Minibinder design against ketosteroid isomerase

The target is bacterial ketosteroid isomerase, with the sequence: MSEHSNAPETERAPADAVRRYYRLVDDGDVGGLIQLFEPTAEYHRPGYDKLTGHDELERFYREERVIESGRHTIRGLVTADREVAVQGEFRGILRDGRKASVEFADFFTVTPAGRFSRRKTFFYTPLV

The starting binder is: MRRREEERLREAIEFLKEMIEMLRKEAEKAREEGDEEGEKLVRELIRMAIRILRKVKKELEEM

Predicted complex (target, then binder):
């Protein structure tokens, strides 16, 4: 039955997957957020070579990320087909104790299974 | 209903245009600073944003 075969909106909708990602990373739930990525997913951001797969992603989030804790605020999110563009702000504390506030652009590609195959991030430069 | 969806699509177009403008400024800063890897990444994001913008415009035109 076609209505019975539909997956829950939160797991089919690319925007919902992205909002869930930010909630999980803000909660420090690395195990949970890794499961939002395909086993072959790629993540590229400044300062790192492209990260590929769950092992590299888990090492990044648990050990290499300079962020101790914080909150992502989505300032805008647009979805077209299975691509999601986000503009947002991160506020938090770094592992060395300094406070951080940065605006970012984040792009996700979401598979039909509802998981990320690709994530690309850029951090905007503060004007002064 | 249909008018609300059109408004949502127009807002998305405006958002993407502003995002592309900000990213273009970042690409110029990276180029001026000699940050070749940073510029390459930002220009890739600009291309992705333009692709998404084109799709959203097409959705609006088809309503």
């Amino acid at each position: 039955m076609s209505e019975h075969s539909n997956a829950p909106e939160t797991e089919r909708a690319p925007a919902d997957a992205v909002r869930r990602y930010y909630r999980l990373v803000d909660d420090g739930d690395v195990g949970g957020l890794i499961q939002l990525f395909e086993p072959t997913a790629e993540y590229h951001r400044p300062g790192y070579d492209k990260l590929t797969g769950h092992d590299e992603l888990e090492r990044f989030y648990r050990e290499e990320r300079v962020i101790e804790s914080g909150r992502h605020t989505i300032r805008g999110l647009v979805t077209a087909d299975r691509e999601v563009a986000v503009q947002g702000e991160f506020r938090g504390i770094l592992r060395d104790g300094r406070k951080a506030s940065v605006e970012f652009a984040d792009f996700f590609t979401v598979t039909p299974a509802g998981r990320f195959s690709r994530r690309k991030t850029f951090f905007y430069t503060p004007l002064v | 209903m249909r008018r609300r969806e059109e408004e949502r699509l127009r807002e998305a177009i405006e958002f993407l245009k502003e995002m592309i403008e900000m990213l273009r400024k970042e690409a110029e800063k990276a180029r001026e600073e000699g940050d070749e890897e940073g510029e390459k990444l930002v220009r890739e994001l600009i291309r992705m944003a333009i692709r998404i913008l084109r799709k959203v415009k097409k959705e609006l035109e088809e309503m």

Structures and changes in binding are all computer predictions, not laboratory measurements.

The first trial, p.Arg4Glu, reverses the charge of a residue in the binder's first helix that has no lasting contact with the target. The variant shows improved predicted binding and becomes the baseline, the best design so far, on which later changes are made. Glu4 also stays clear of the target, and although binder Met19 gains a contact with target Val86, the contacts offer no direct explanation.

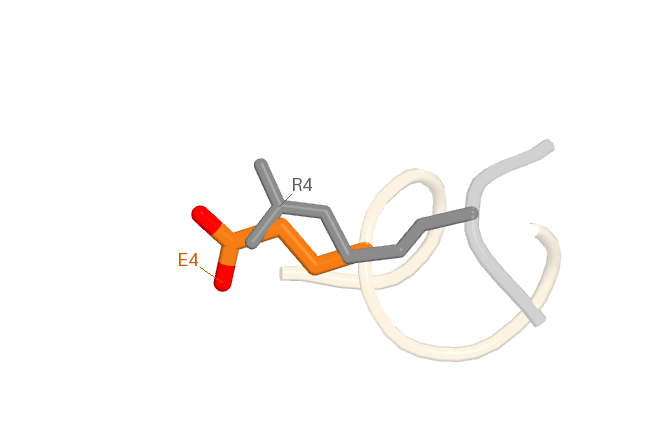
The site of p.Arg4Glu, with the old side chain gray and the new one orange; target residues, blue in close-ups, are too distant to appear. The close-ups each come from a single predicted structure, whose polar contacts are dashed; a bond that most other predictions lack is treated as absent in the text.

Next, p.Arg8Ile replaces an arginine that only grazes target Ala7. The predicted verdict is strongly unfavorable, and Arg8 stays. Ile8 finds no regular partner, and binder Met19 loses target Val86, but these small differences do not account for so large a drop.

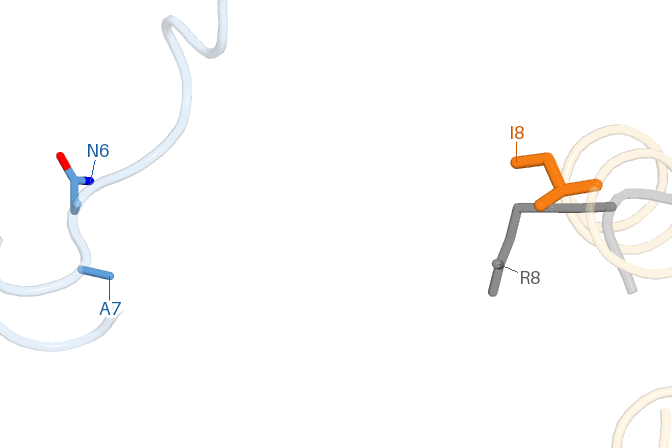
The p.Arg8Ile change beside target Asn6 and Ala7.

In p.Leu41Asn/p.Glu62Asp, both changes fall in the second helix. Leu41 rests against target His44, Arg45, Pro46, Lys120 and Phe122, while Glu62 is off the interface. The computed effect on binding is very unfavorable, and both are dropped. Asn41 merely brushes target Lys120, and Asp62 remains unengaged. New contacts from binder Leu23 to target Phe122 and binder Glu44 to target Arg118 do not compensate. Lost leucine packing is the likelier cause, though neither change is tested alone.

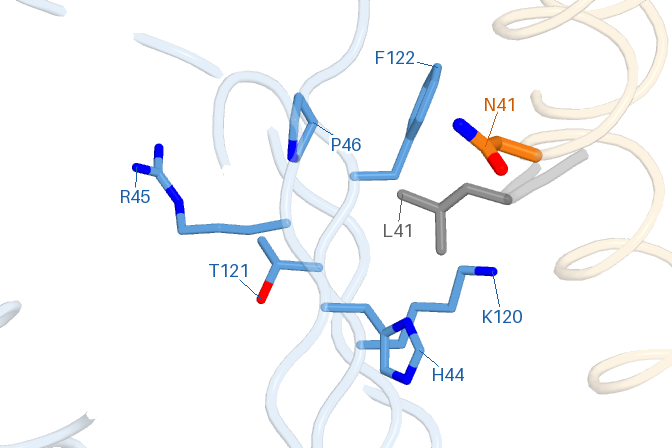
The p.Leu41Asn change among target His44, Arg45, Pro46, Lys120 and Phe122.

The pair p.Ala12Asn/p.Glu59Arg alters an alanine lying against target Val78 and a glutamate close to the like charge of target Glu11. It is expected to improve binding, and both changes join the baseline. Asn12 keeps the Val78 contact, and Arg59 forms a salt bridge with Glu11. Relief of charge repulsion is a plausible reason, but the two contributions cannot be separated here.

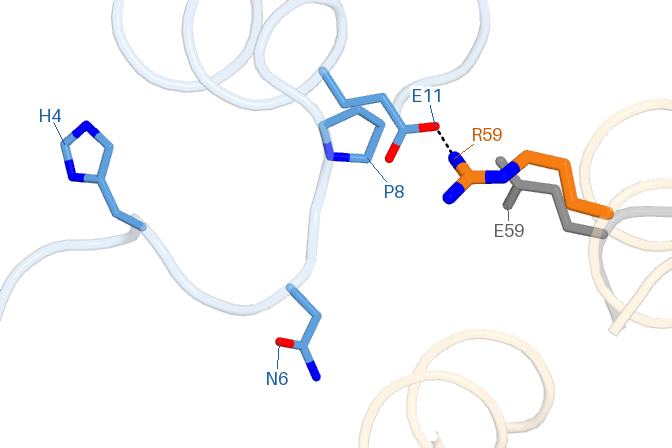
The p.Glu59Arg change with target His4, Asn6, Pro8 and Glu11.

Trial p.Asn12Tyr/p.Glu26Met changes two residues of the first helix. Asn12 touches target Val78; Glu26 lies against target Phe122, Tyr124 and Thr125 and hydrogen-bonds to that threonine's backbone and side chain. The variant shows greatly reduced predicted binding and is discarded. It cannot be placed reliably on the target, so its contacts, and the share of each change in the loss, are unknown.

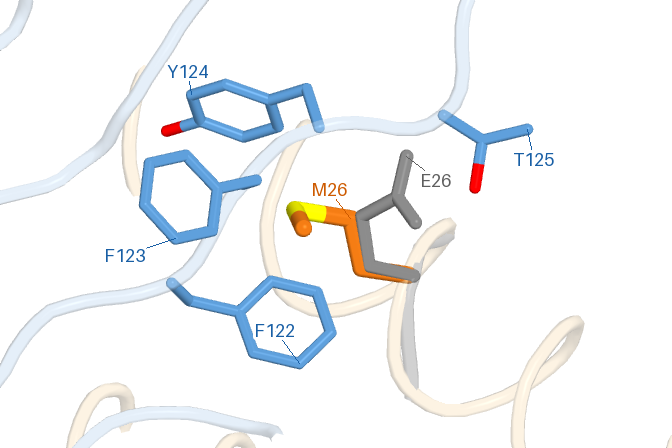
The p.Glu26Met change, overlaid on the baseline's pose, near target Phe122, Tyr124 and Thr125.

With p.Glu26Gln/p.Val42Ser, the glutamate bonded to target Thr125 becomes an amide, and a valine resting on target Phe122 becomes small and polar. The modelled verdict is sharply unfavorable, so the baseline stands. Gln26 keeps the hydrogen bonds but no longer packs against Thr125, and Ser42 hardly reaches Phe122. Binder Met22 and Leu23 lose target Gln87 and Tyr124 respectively, while binder Lys25 gains target Leu127. Either the missing charge or the thinner packing could be responsible.

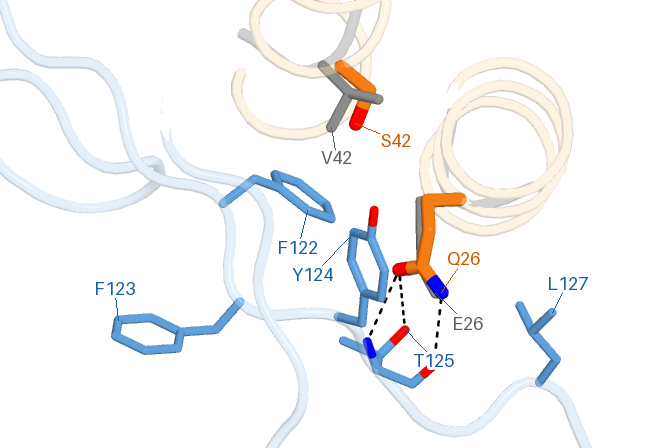
The p.Glu26Gln/p.Val42Ser pair with target Phe122, Tyr124, Thr125 and Leu127.

A single change, p.Glu26Ile, puts a branched hydrocarbon in place of the same partner of target Thr125. The predicted effect is a large loss of binding, and Glu26 is retained. Ile26 still meets target Phe122 and Tyr124, but binder Leu23 loses Tyr124. Isoleucine's side chain cannot hydrogen-bond to Thr125, which probably contributes to the loss.

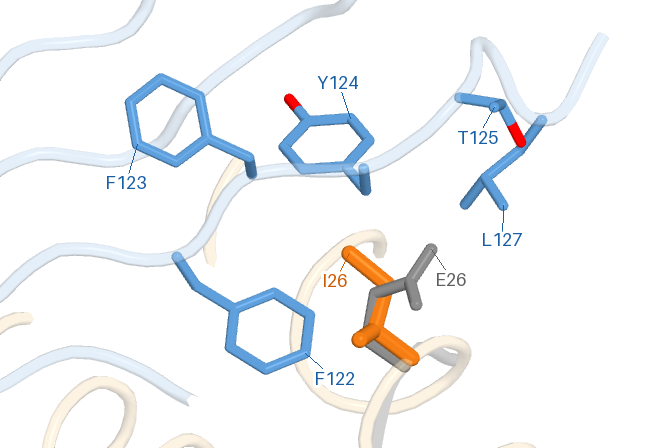
The p.Glu26Ile change facing target Phe122, Tyr124 and Thr125.

Two bulky rings enter the second helix in p.Val42Trp/p.Glu44Trp. Val42 contacts target Phe122, and Glu44 lies along target Lys120 in a salt bridge. The pair is expected to weaken binding severely and is not kept. No dependable bound arrangement emerges, so crowding and loss of the salt bridge are only possible explanations.

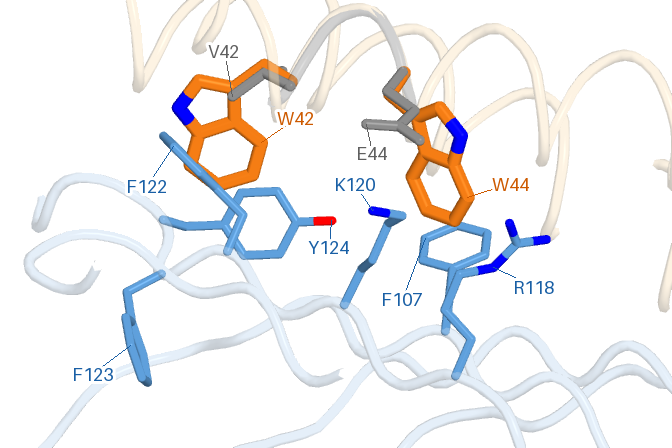
The p.Val42Trp/p.Glu44Trp pair, overlaid on the baseline's pose, with target Phe107, Arg118, Lys120 and Phe122.

Trial p.Glu26Leu returns to the glutamate beside target Phe122, Tyr124 and Thr125. This variant shows much weaker computed binding and is set aside. Leu26 keeps the aromatic neighbors but loses Thr125, and binder Met22, Leu23 and Leu45 lose target Gln87, Tyr124 and Phe122 respectively. As with isoleucine, hydrophobic contact seems unable to replace glutamate's polar hold on this target loop.

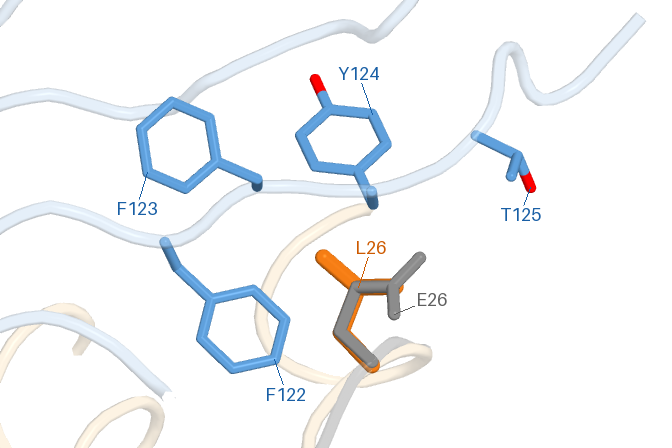
The p.Glu26Leu change alongside target Phe122 through Thr125.

In p.Lys55Met, the original lysine touches target Ala80 and Asp81 and forms a salt bridge with the latter. The predicted verdict is heavily unfavorable, and Lys55 stays. Met55 contacts only Ala80, and binder Met19 loses target Ala105. Methionine offers a similarly long, flexible chain without the charge, which suggests that the salt bridge matters.

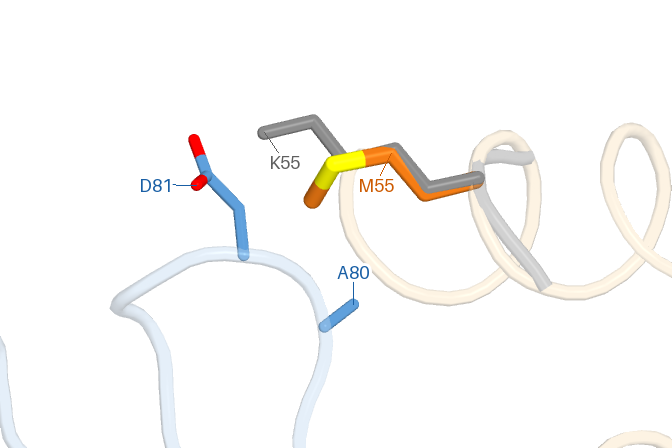
The p.Lys55Met change next to target Ala80 and Asp81.

Near the binder's N-terminus, p.Glu5Arg reverses the charge of a residue that leans on target Asn6. The computed effect on binding is about neutral, and the baseline keeps Glu5. Arg5 has no persistent target contact, so the glutamate's contact appears to contribute little.

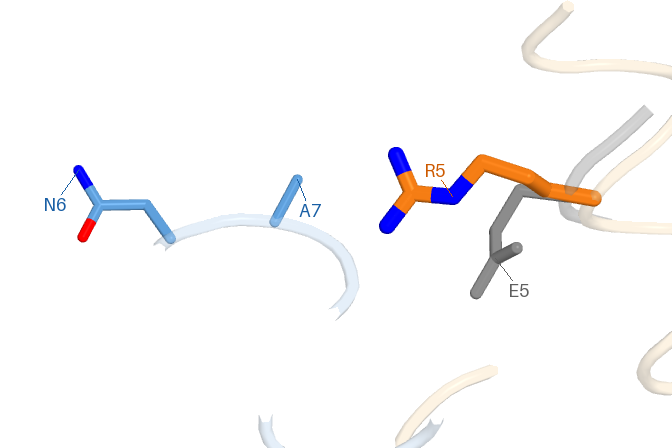
The p.Glu5Arg change near target Asn6 and Ala7.

Neighbors in the second helix change in p.Arg51Asp/p.Ile52Val. Arg51 makes a salt bridge with target Glu83, and Ile52 sits against target Glu83 and Phe107. The pair is expected to weaken binding and is dropped. Asp51 leaves the interface, while Val52 only skims target Val78, Ala80 and Glu83. Both the lost charge pairing and the shorter hydrophobic side chain may play a part.

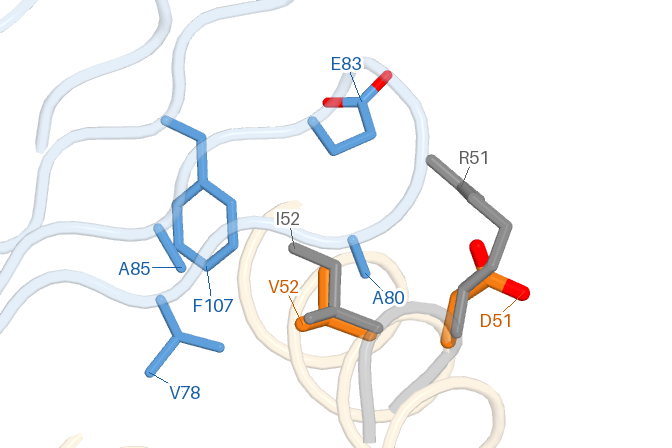
The p.Arg51Asp/p.Ile52Val pair with target Val78, Ala80, Glu83 and Phe107.

Trial p.Met19Asn replaces a first-helix methionine that spans target Gln87, Ala105 and Phe107. The variant shows far poorer predicted binding, so Met19 remains. Asn19 trades that packing for a hydrogen bond to target Tyr124, and binder Glu26 stops packing against target Thr125. A short polar side chain probably leaves this largely nonpolar patch poorly covered.

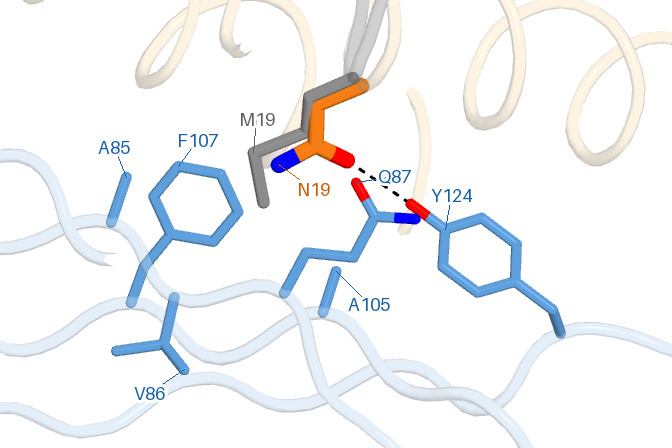
The p.Met19Asn change among target Gln87, Ala105, Phe107 and Tyr124.

The pair p.Met1Ser/p.Leu41Tyr alters the binder's first residue, which has no stable target contact, and the leucine against target His44, Arg45, Pro46, Lys120 and Phe122. The modelled verdict is favorable, and both changes enter the baseline. The backbone of Ser1 hydrogen-bonds to target Asn6. Tyr41 keeps leucine's neighbors, adds target Thr121, and hydrogen-bonds to the backbones of His44 and Thr121. A large ring with a polar tip plausibly suits a site that asparagine barely reaches, though Ser1 may share the credit.

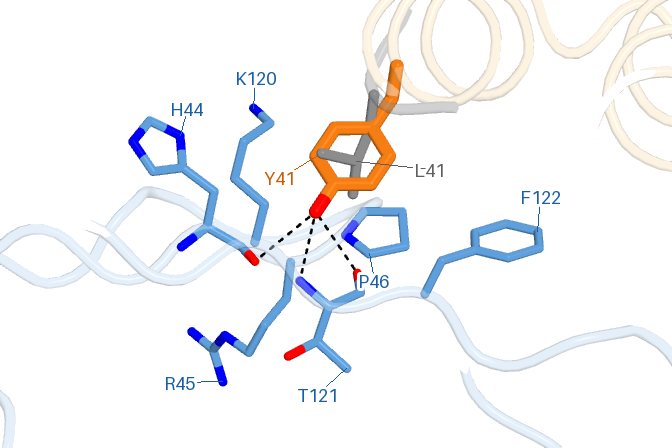
The p.Leu41Tyr change with target His44, Arg45, Pro46, Lys120, Thr121 and Phe122.

Next, p.Leu23Phe enlarges a first-helix residue that touches target Tyr124. The predicted effect is roughly neutral, and Leu23 stays. Phe23 reaches target Ala105, Phe107 and Phe122 as well as Tyr124, but binder Met19 loses Ala105 and binder Met22 loses target Gln87. The gains and losses may simply cancel.

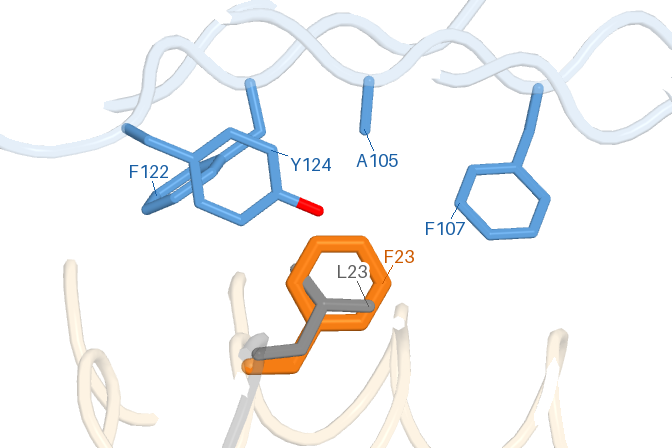
The p.Leu23Phe change beside target Ala105, Phe107, Phe122 and Tyr124.

In p.Asn12Ser/p.Met22Gln, the asparagine contacts target Val78 and the methionine lies on target Gln87 and Tyr124. The pair is expected to leave binding about as it is and is not carried forward. Ser12 still touches Val78, Gln22 keeps Tyr124 and hydrogen-bonds to Gln87, and binder Ile52 gains target Ala80. A polar contact may be standing in for packing at position 22.

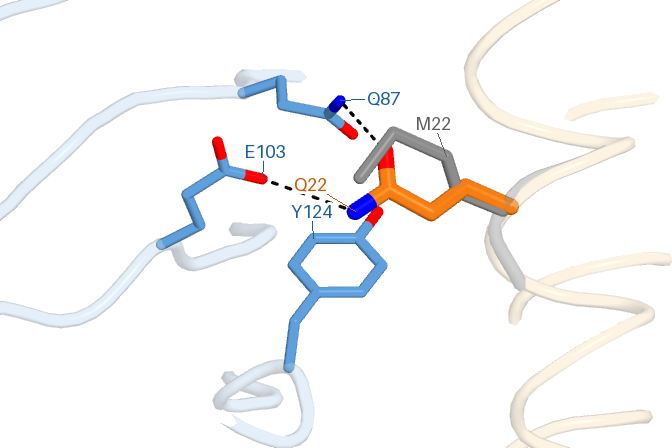
The p.Met22Gln change with target Gln87, Glu103 and Tyr124.

Trial p.Asn12Ala/p.Arg59Ala trims the residue against target Val78 and the arginine paired with target Glu11. The variant shows essentially unchanged predicted binding, and the baseline stands. Ala12 keeps Val78, while Ala59 loses the salt bridge and gains no other contact. The earlier improvement at these positions may therefore owe more to removing the repulsive Glu59 than to adding a salt bridge.

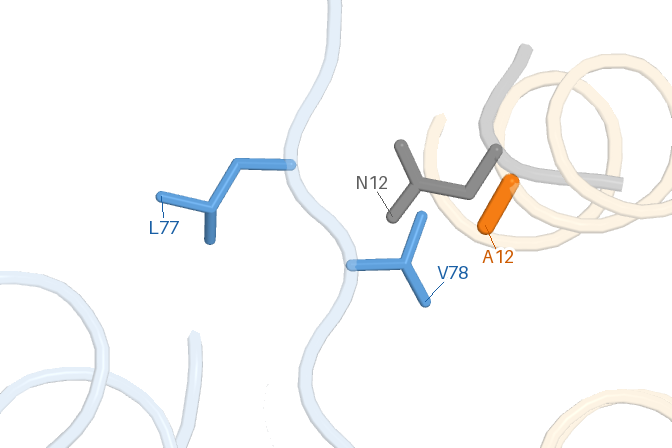
The p.Asn12Ala change near target Leu77 and Val78.

The best design overall carries p.Met1Ser/p.Arg4Glu/p.Ala12Asn/p.Leu41Tyr/p.Glu59Arg. Its interface is modelled with confidence, and it is predicted to bind far better than the starting binder. Its sequence is: SRREEEERLRENIEFLKEMIEMLRKEAEKAREEGDEEGEKYVRELIRMAIRILRKVKKRLEEM

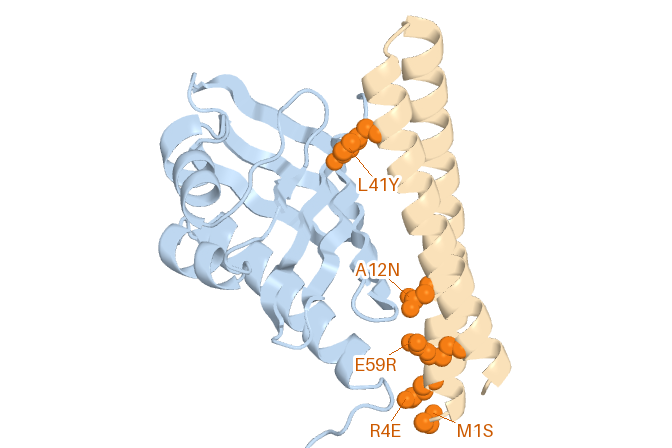
The whole final complex, with the target pale blue, the binder pale orange and side chains that differ from the start as orange spheres.

Against this target, the predictions favor a hydrophobic face flanked by specific polar contacts. Binder Phe15 and Leu16 cover target Val78, while binder Met19, Leu45, Met48, Ala49 and Ile52 gather around target Phe107. Of these, only Met19 is tested alone, and its long nonpolar side chain is much preferred to asparagine. Binder position 41 appears to need a large side chain, with tyrosine adding hydrogen bonds to the target backbone. The best-supported polar residues are binder Glu26, bonded to target Thr125, and binder Lys55, paired with target Asp81.

The predictions also prefer binder Glu4 to arginine and Arg8 to isoleucine, for reasons the contacts do not reveal, and allow some variation at binder positions 5, 12, 22 and 23. They argue against hydrophobic replacements for Glu26 or Lys55. Less certainly, since the evidence comes from paired changes, they disfavor acidic residues facing target Glu11 or Glu83, smaller side chains at binder positions 41, 42 and 52, and tryptophans at 42 and 44.